A tyrosine stands on one helix of the target, its ring offering a surface to pack against and its hydroxyl a hydrogen-bonding partner. The target is a helix-turn-helix type 11 domain-containing protein from Staphylococcus, possibly just one domain of it, and the binder is a 65-residue minibinder with two helices.

Target sequence: MRITEQAYRILNIYTRLVQRQTVNKSDLAERFDVNKRTIQRDIDNLRNYLFENGSWQTQILYDAKAESYYLNRPDLINPKNFRHYPKISVTFEMTLEVFDKLRPYYTSELIQHKAEDVVLVRMRIPEPNALSLVFIYHSRIRVIEPASLLQKVVDAMLEMQKTYLNQEIKTNSGGTT

Starting binder: SDEEDERELARLAEEHEEADRRYDEAVDAGDPEAAFEAGEEARRVLSEFLNLYNKMQRKARERRQ

Predicted complex (target, then binder):
């Protein structure tokens, strides 16, 4: 391939990470005959690329003990995996069980008990994180506010429904595979 | 074509290196406006480069089935 040494180095790091390899900073510096600061700069450029190109599930993490980089598998409940997104105020209705599971992770305010096991809660949370929680907990949580997030939830559910209906249609009404 | 994609990948790689060099030069000269502009260009070009690379890899995988 007829590319610059800098581009080749960045591609090497990128492809190894996306193939789920762990890459050691010192080994990269030795392999490419550059200092560790250059490798750090490459990693920072890749972090920016992943963020800007909508890979909200993908972050390059650093293991200081191993001096190594790797791609996370996002824990969709853990707000640390969404730290690059601004937090917004979201009002949820949820079961008490779901609230107990979420409260260690979020700054939240219990607004009221709507029933013995149903609560209304306001949380500071990144928007993609809130959307993930809705799909994880399904019928045990719903968004009350803001309306913009509620609309995104509705749109996502409609798209998901279409996906499953097409699969059913491929087996019953549509007749295609 | 594959040859067109490879030429474009090489062009973007050189463009990125040049923008990155301009960034370093602007920082050394104490010119924050030039550094910002060169840095933004470097980021834009690197994104185009990686997106093209991913497209090329997707095509190669499809040929291998």
């Amino acid at each position: 391939m007829r590319i610059t040494e800098q581009a080749y180095r960045i591609l090497n790091i990128y492809t190894r990470l996306v193939q789920r390899q762990t890459v050691n900073k010192s080994d990269l510096a030795e392999r490419f005959d550059v200092n560790k600061r250059t490798i750090q700069r490459d990693i920072d450029n890749l972090r920016n690329y992943l963020f800007e190109n909508g890979s909200w599930q993908t972050q390059i993490l650093y293991d200081a003990k191993a001096e190594s980089y790797y791609l996370n598998r996002p824990d969709l409940i853990n707000p640390k995996n969404f730290r690059h997104y601004p937090k917004i105020s979201v009002t949820f209705e949820m079961t008490l069980e779901v609230f107990d599971k979420l409260r260690p992770y979020y700054t939240s305010e219990l607004i009221q008990h709507k029933a013995e096991d149903v609560v209304l809660v306001r949380m500071r949370i990144p928007e993609p994180n809130a959307l993930s929680l809705v799909f994880i907990y399904h019928s045990r949580i719903r968004v009350i506010e803001p309306a913009s997030l509620l609309q995104k939830v509705v749109d996502a559910m409609l798209e998901m429904q279409k996906t499953y209906l097409n699969q059913e249609i491929k087996t019953n009404s549509g007749g295609t595979t | 074509s594959d040859e067109e994609d490879e030429r474009e990948l090489a062009r973007l790689a050189e463009e990125h290196e040049e923008a990155d060099r301009r960034y370093d030069e602007a920082v050394d000269a104490g010119d924050p406006e030039a550094a910002f502009e060169a840095g933004e260009e470097a980021r834009r070009v690197l994104s185009e480069f990686l997106n093209l690379y991913n497209k090329m890899q997707r095509k190669a995988r499809e040929r291998r089935q």

That tyrosine is the target's Tyr49. The binder's second helix lies against it and Tyr14, while the first runs past the target's N-terminus, Gln6 and Arg41. Every structure and effect on binding here is computed, not measured. Each trial is compared with the working design, the best so far.

## Trial 1

Arg43Lys + Phe49Asn alters the second helix. Binder Arg43 hydrogen-bonds to target Asn48 and forms a salt bridge with Glu52, while binder Phe49 packs against target Ala7 and Leu11.

The pair is predicted to weaken binding sharply, and no reliable pose emerges. Lysine keeps the charge, so a polar amide on a nonpolar patch seems the likelier problem, though this trial cannot separate them.

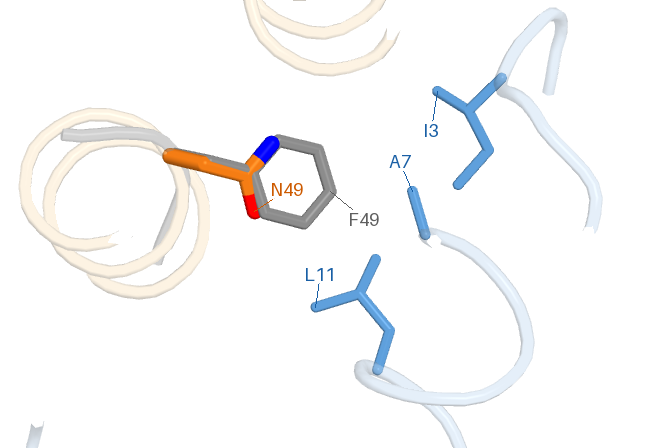
Phe49Asn, overlaid on the earlier pose near target Ile3, Ala7 and Leu11, with the old side chain gray, the new one orange and target residues blue. Each close-up shows one of several predicted models, with close polar atoms joined by dashes; the description keeps to bonds found in a majority of the models.

## Trial 2

In Tyr23Glu + Leu46His + Tyr53Phe, the outgoing Tyr23 grazes target Arg41, Leu46 rests on target Ile10 and Asn45, and Tyr53 on target Leu11 and Thr15.

This variant is expected to be a much weaker binder, with no dependable placement. Burying histidine against Ile10 may be costly, as may losing the Tyr53 hydroxyl near Thr15.

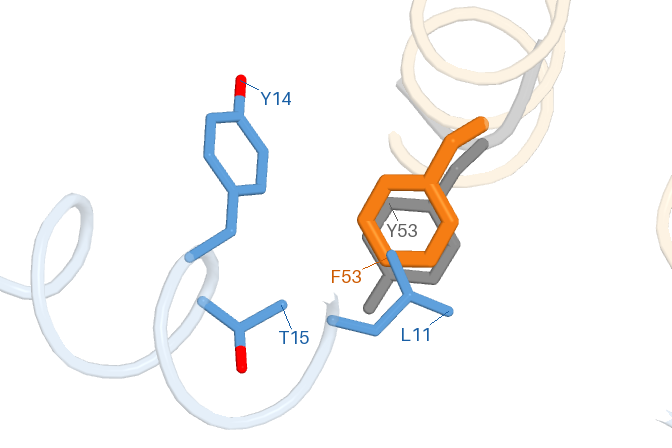
Tyr53Phe, overlaid on the earlier pose beside target Leu11, Tyr14 and Thr15.

## Trial 3

Glu17Leu + Asp20Ser replaces two acids on the first helix. Glu17 lies against target Thr4, and Asp20 hydrogen-bonds to target Gln6 and pairs with Arg41.

The calculation strongly disfavors the combination and leaves its pose uncertain. Serine may anchor poorly at Gln6, or leucine may suit the polar surroundings of Thr4 badly.

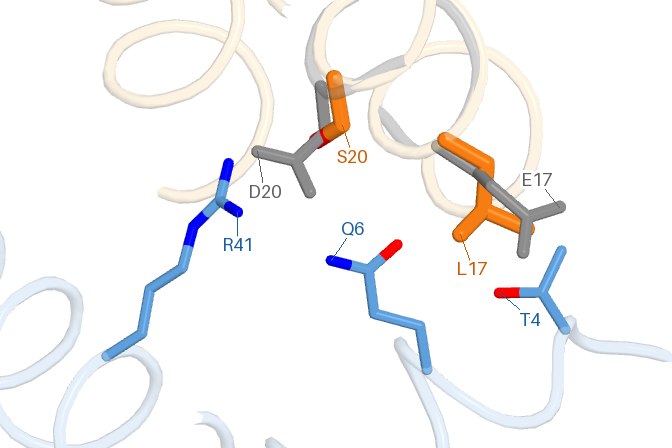
Glu17Leu + Asp20Ser, overlaid on the earlier pose near target Thr4, Gln6 and Arg41.

## Trial 4

His16Phe changes a residue that only brushes target Gln6 and Ile10.

It is predicted to boost binding and enters the working design. Phe16 packs against both residues, and its larger, nonpolar ring probably covers Ile10 better. Elsewhere, binder Arg43 loses its hydrogen bond to target Asn48, binder Arg58 meets target Leu96, and binder Arg61 pairs with target Asp100 while approaching the like-charged Arg103.

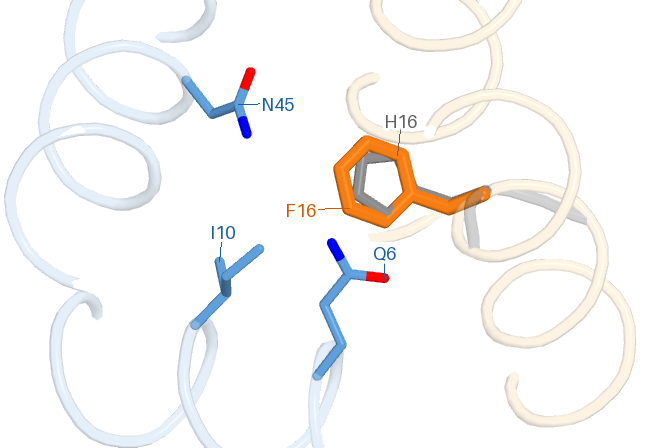
His16Phe beside target Gln6, Ile10 and Asn45, with the old binder overlaid on the new pose.

## Trial 5

Ser47Asp + Leu50Val involves two residues that sit on target Tyr49. Ser47 also hydrogen-bonds to target Asn53, and Leu50 also contacts target Tyr14.

Predicted binding diminishes greatly, and the binder finds no convincing position. Aspartate may bring charge too close to the ring, and valine may be too short to fill the space between the tyrosines.

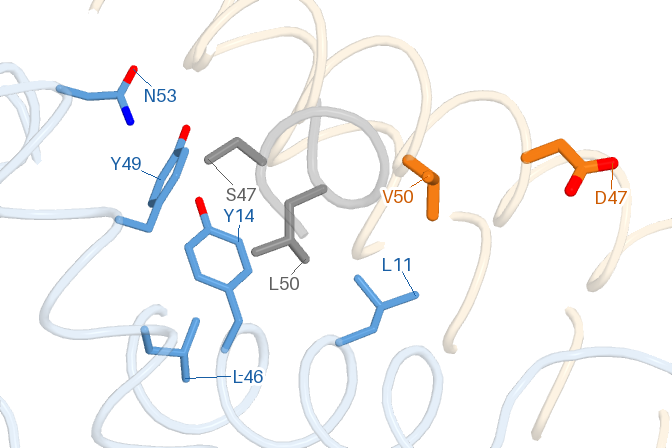
Ser47Asp + Leu50Val among target Leu11, Tyr14, Leu46, Tyr49 and Asn53.

## Trial 6

Glu17Arg + Leu50Ile + Arg61Leu spans both helices. Glu17 touches target Thr4, Leu50 the two target tyrosines, and Arg61 sits by target Asp100 and Arg103.

Binding is predicted to stay about the same, so the working design stands. Arg17 and Ile50 keep their predecessors' partners, while Leu61 packs on target Phe99 and Arg103. Binder Tyr53 switches from packing on target Thr15 to hydrogen bonding with it. Unless effects cancel, position 17 needs no acid and the Arg61 salt bridge is dispensable.

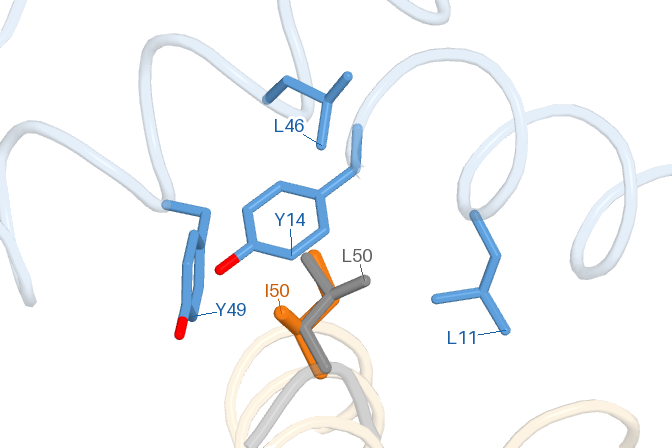
Leu50Ile among target Leu11, Tyr14, Leu46 and Tyr49.

## Trial 7

Phe16His + Arg43Leu + Asn51Ser restores the original histidine alongside two new substitutions. Phe16 covers target Gln6 and Ile10, Arg43 leans on target Asn48, and Asn51 packs against and hydrogen-bonds to target Tyr49.

A far weaker binder is expected, and its pose is unresolved. The reversal gives up trial 4's gain, but the starting design docks with histidine, so the changes at 43 or 51 probably contribute too.

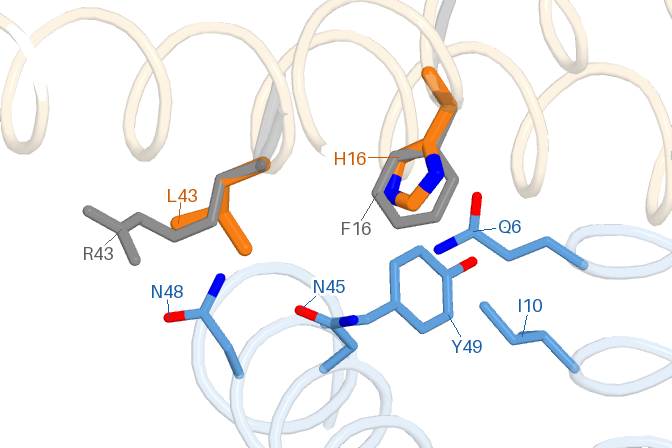
Phe16His + Arg43Leu, overlaid on the earlier pose near target Gln6, Ile10, Asn45, Asn48 and Tyr49.

## Trial 8

Asp20Thr removes the carboxylate that links to target Gln6 and Arg41.

The calculation shows no clear preference, and the substitution is not kept. Thr20 hydrogen-bonds to Gln6 and packs against it, perhaps offsetting the lost Arg41 salt bridge. The outlying contacts of binder Arg58 and Arg61 also disappear. Losing this charge therefore seems insufficient to explain trial 3.

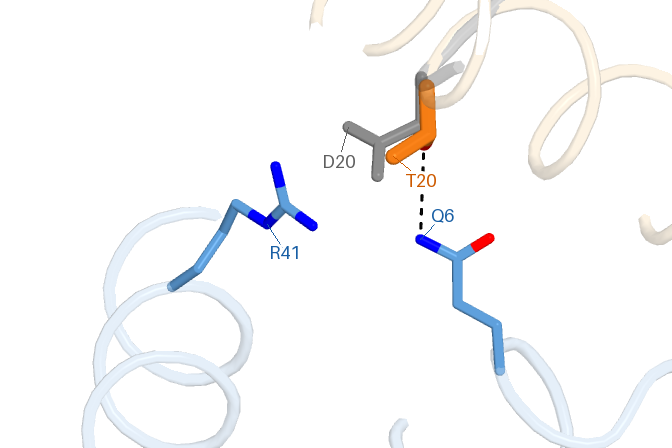
Asp20Thr beside target Gln6 and Arg41.

## Trial 9

Arg43Met + Leu50Ile exchanges the residue on target Asn48 and the one between target Tyr14 and Tyr49.

Together they are predicted to diminish binding severely. Both new side chains keep the same partners, and binder Tyr53 stops packing on target Thr15, as it did in trial 6, so the contacts explain little. Since Ile50 was tolerated there, suspicion falls on losing arginine's charged, hydrogen-bonding tip.

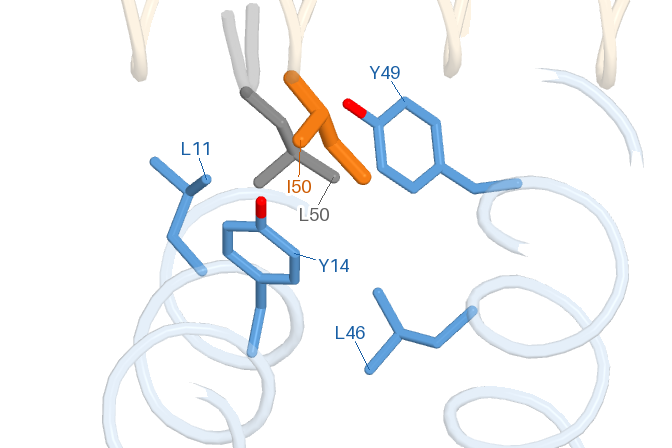
Leu50Ile with target Leu11, Tyr14, Leu46 and Tyr49 around it.

## Trial 10

Phe49Asn now comes alone. In the working design, this binder ring lies across target Ile3, Ala7 and Leu11.

The substitution is heavily disfavored by the calculation, which yields no trustworthy pose. It could account for trial 1 by itself. Asparagine probably leaves an unsatisfied amide against hydrocarbon, and it is also a poor helix former.

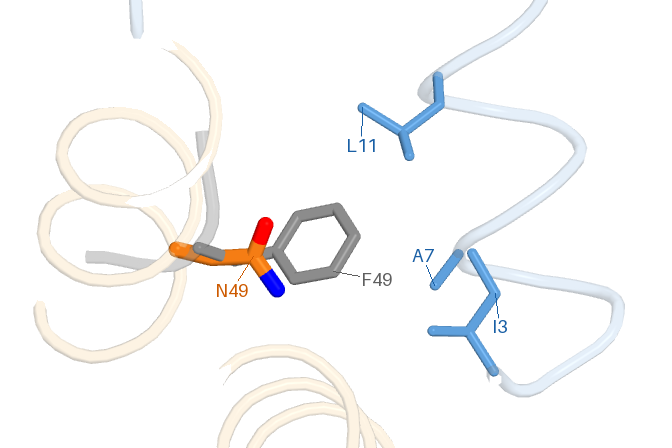
Phe49Asn, overlaid on the earlier pose facing target Ile3, Ala7 and Leu11.

## Trial 11

Asp20Thr + Gly39Arg again replaces the partner of target Gln6 and Arg41, and adds a side chain where glycine makes no lasting target contact.

The pair is predicted to strengthen binding, and both join the working design. Thr20 engages Gln6 as in trial 8, while Arg39 just reaches target Asn48. Because Asp20Thr alone was neutral, Gly39Arg appears to make the difference. So light a contact explains little, and replacing flexible glycine may instead steady the helix.

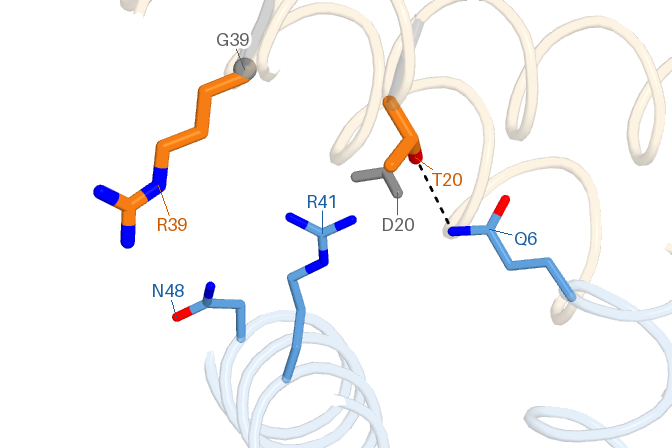
Asp20Thr + Gly39Arg near target Gln6, Arg41 and Asn48, with the old binder overlaid on the new pose.

## Trial 12

Arg21Lys + Phe49Leu + Leu50Ile makes three conservative swaps. Arg21 has no regular target partner, Phe49 contacts target Ala7 and Leu11, and Leu50 meets target Tyr14 and Tyr49.

The result is expected to be a stronger binder, and all three are carried forward. Lys21 stays clear of the target, Leu49 only skims Ala7, and Ile50 holds both tyrosines. Binder Leu9 gains packing on target Ile3, and binder Tyr53 trades packing for a hydrogen bond at target Thr15. No single substitution can be credited, but position 49 seems to need nonpolar character more than an aromatic ring.

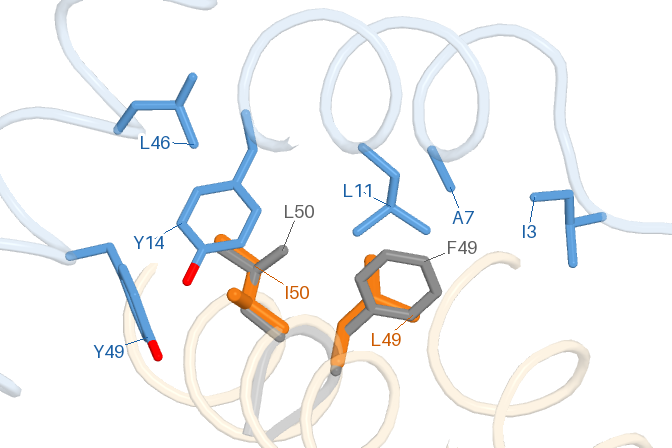
Phe49Leu + Leu50Ile against target Ile3, Ala7, Leu11, Tyr14, Leu46 and Tyr49.

## Trial 13

Ala10Glu lengthens a side chain in faint contact with target Arg2 and Ile3.

Predicted binding hardly changes, and alanine stays. Glu10 packs along target Met1, Arg2 and Ile3 and hydrogen-bonds to the Arg2 backbone, but binder Leu9 loses Ile3. The trade may cancel out, or this terminal loop may offer little.

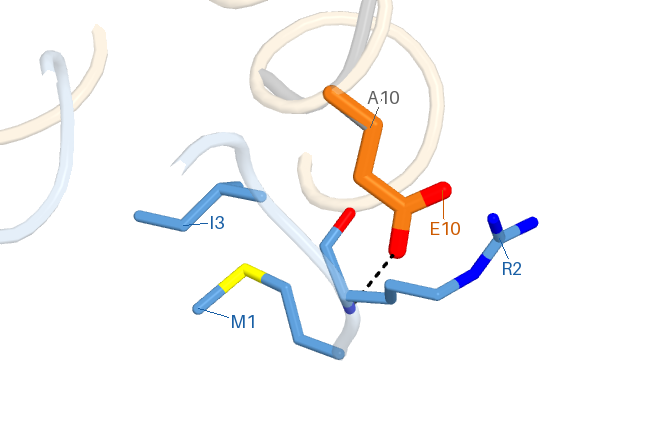
Ala10Glu beside target Met1, Arg2 and Ile3, with the old binder overlaid on the new pose.

## Trial 14

Glu6Leu replaces an acid that rests on target Met1.

The calculation neither favors nor disfavors it, leaving the working design unchanged. Leu6 also packs on Met1, and binder Tyr53 picks up target Tyr14. The chain end is probably too exposed to reward extra hydrophobicity.

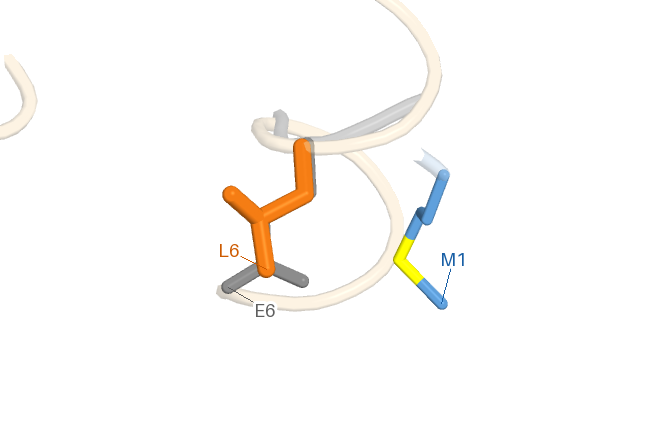
Glu6Leu next to target Met1.

## Trial 15

Asn51Trp + Asn54Tyr puts aromatics in place of two amides. Asn51 hydrogen-bonds to target Tyr49, and Asn54 both hydrogen-bonds to and packs on target Tyr14.

Binding is predicted to weaken greatly, so neither is adopted. Trp51 finds no stable contact. Tyr54 still packs on Tyr14 but hydrogen-bonds to target Thr15, which binder Tyr53 no longer does. Contacts shift along both helices, suggesting that the bulky rings displace the binder as well as removing the asparagines' bonds to the tyrosines.

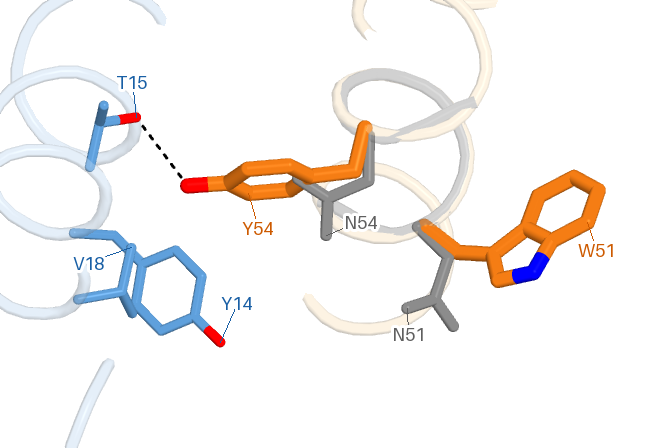
Asn51Trp + Asn54Tyr near target Tyr14, Thr15 and Val18, with the old binder overlaid on the new pose.

## What the target wants

The best design comes from trial 12 and carries His16Phe + Asp20Thr + Arg21Lys + Gly39Arg + Phe49Leu + Leu50Ile. It is expected to be a far stronger binder than the start, with a confidently modelled interface.

Final binder: SDEEDERELARLAEEFEEATKRYDEAVDAGDPEAAFEAREEARRVLSELINLYNKMQRKARERRQ

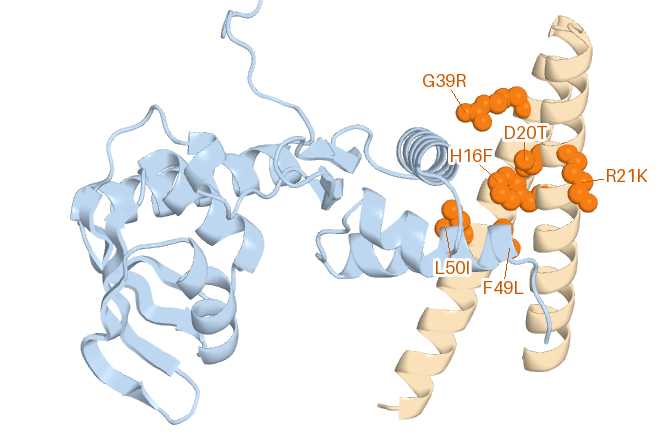
The final complex, with the target pale blue, the binder pale orange and side chains that differ from the start as orange spheres.

The predictions favor a nonpolar center: phenylalanine at binder position 16 over target Gln6 and Ile10, leucine or phenylalanine at 49, and isoleucine or leucine at 50 between target Tyr14 and Tyr49. Around it, the favored designs keep binder Ser47, Asn51, Tyr53 and Asn54, which hydrogen-bond to target Asn53, Tyr49, Thr15 and Tyr14 respectively. They also keep Leu46 on target Asn45 and Arg43 on target Asn48, although all these retained residues were changed only in combinations.

Binder position 20 accepts aspartate or threonine for bonding to target Gln6, Asp24 pairs with target Arg41, and arginine appears preferable to glycine at 39. Extra contact with the target's N-terminus brings no predicted gain. The clearest thing to avoid is asparagine at binder position 49. With less certainty, the predictions also argue against replacing Arg43, putting polar or charged groups at 46, an acid at 47 or valine at 50, and crowding 51 and 54 with large rings.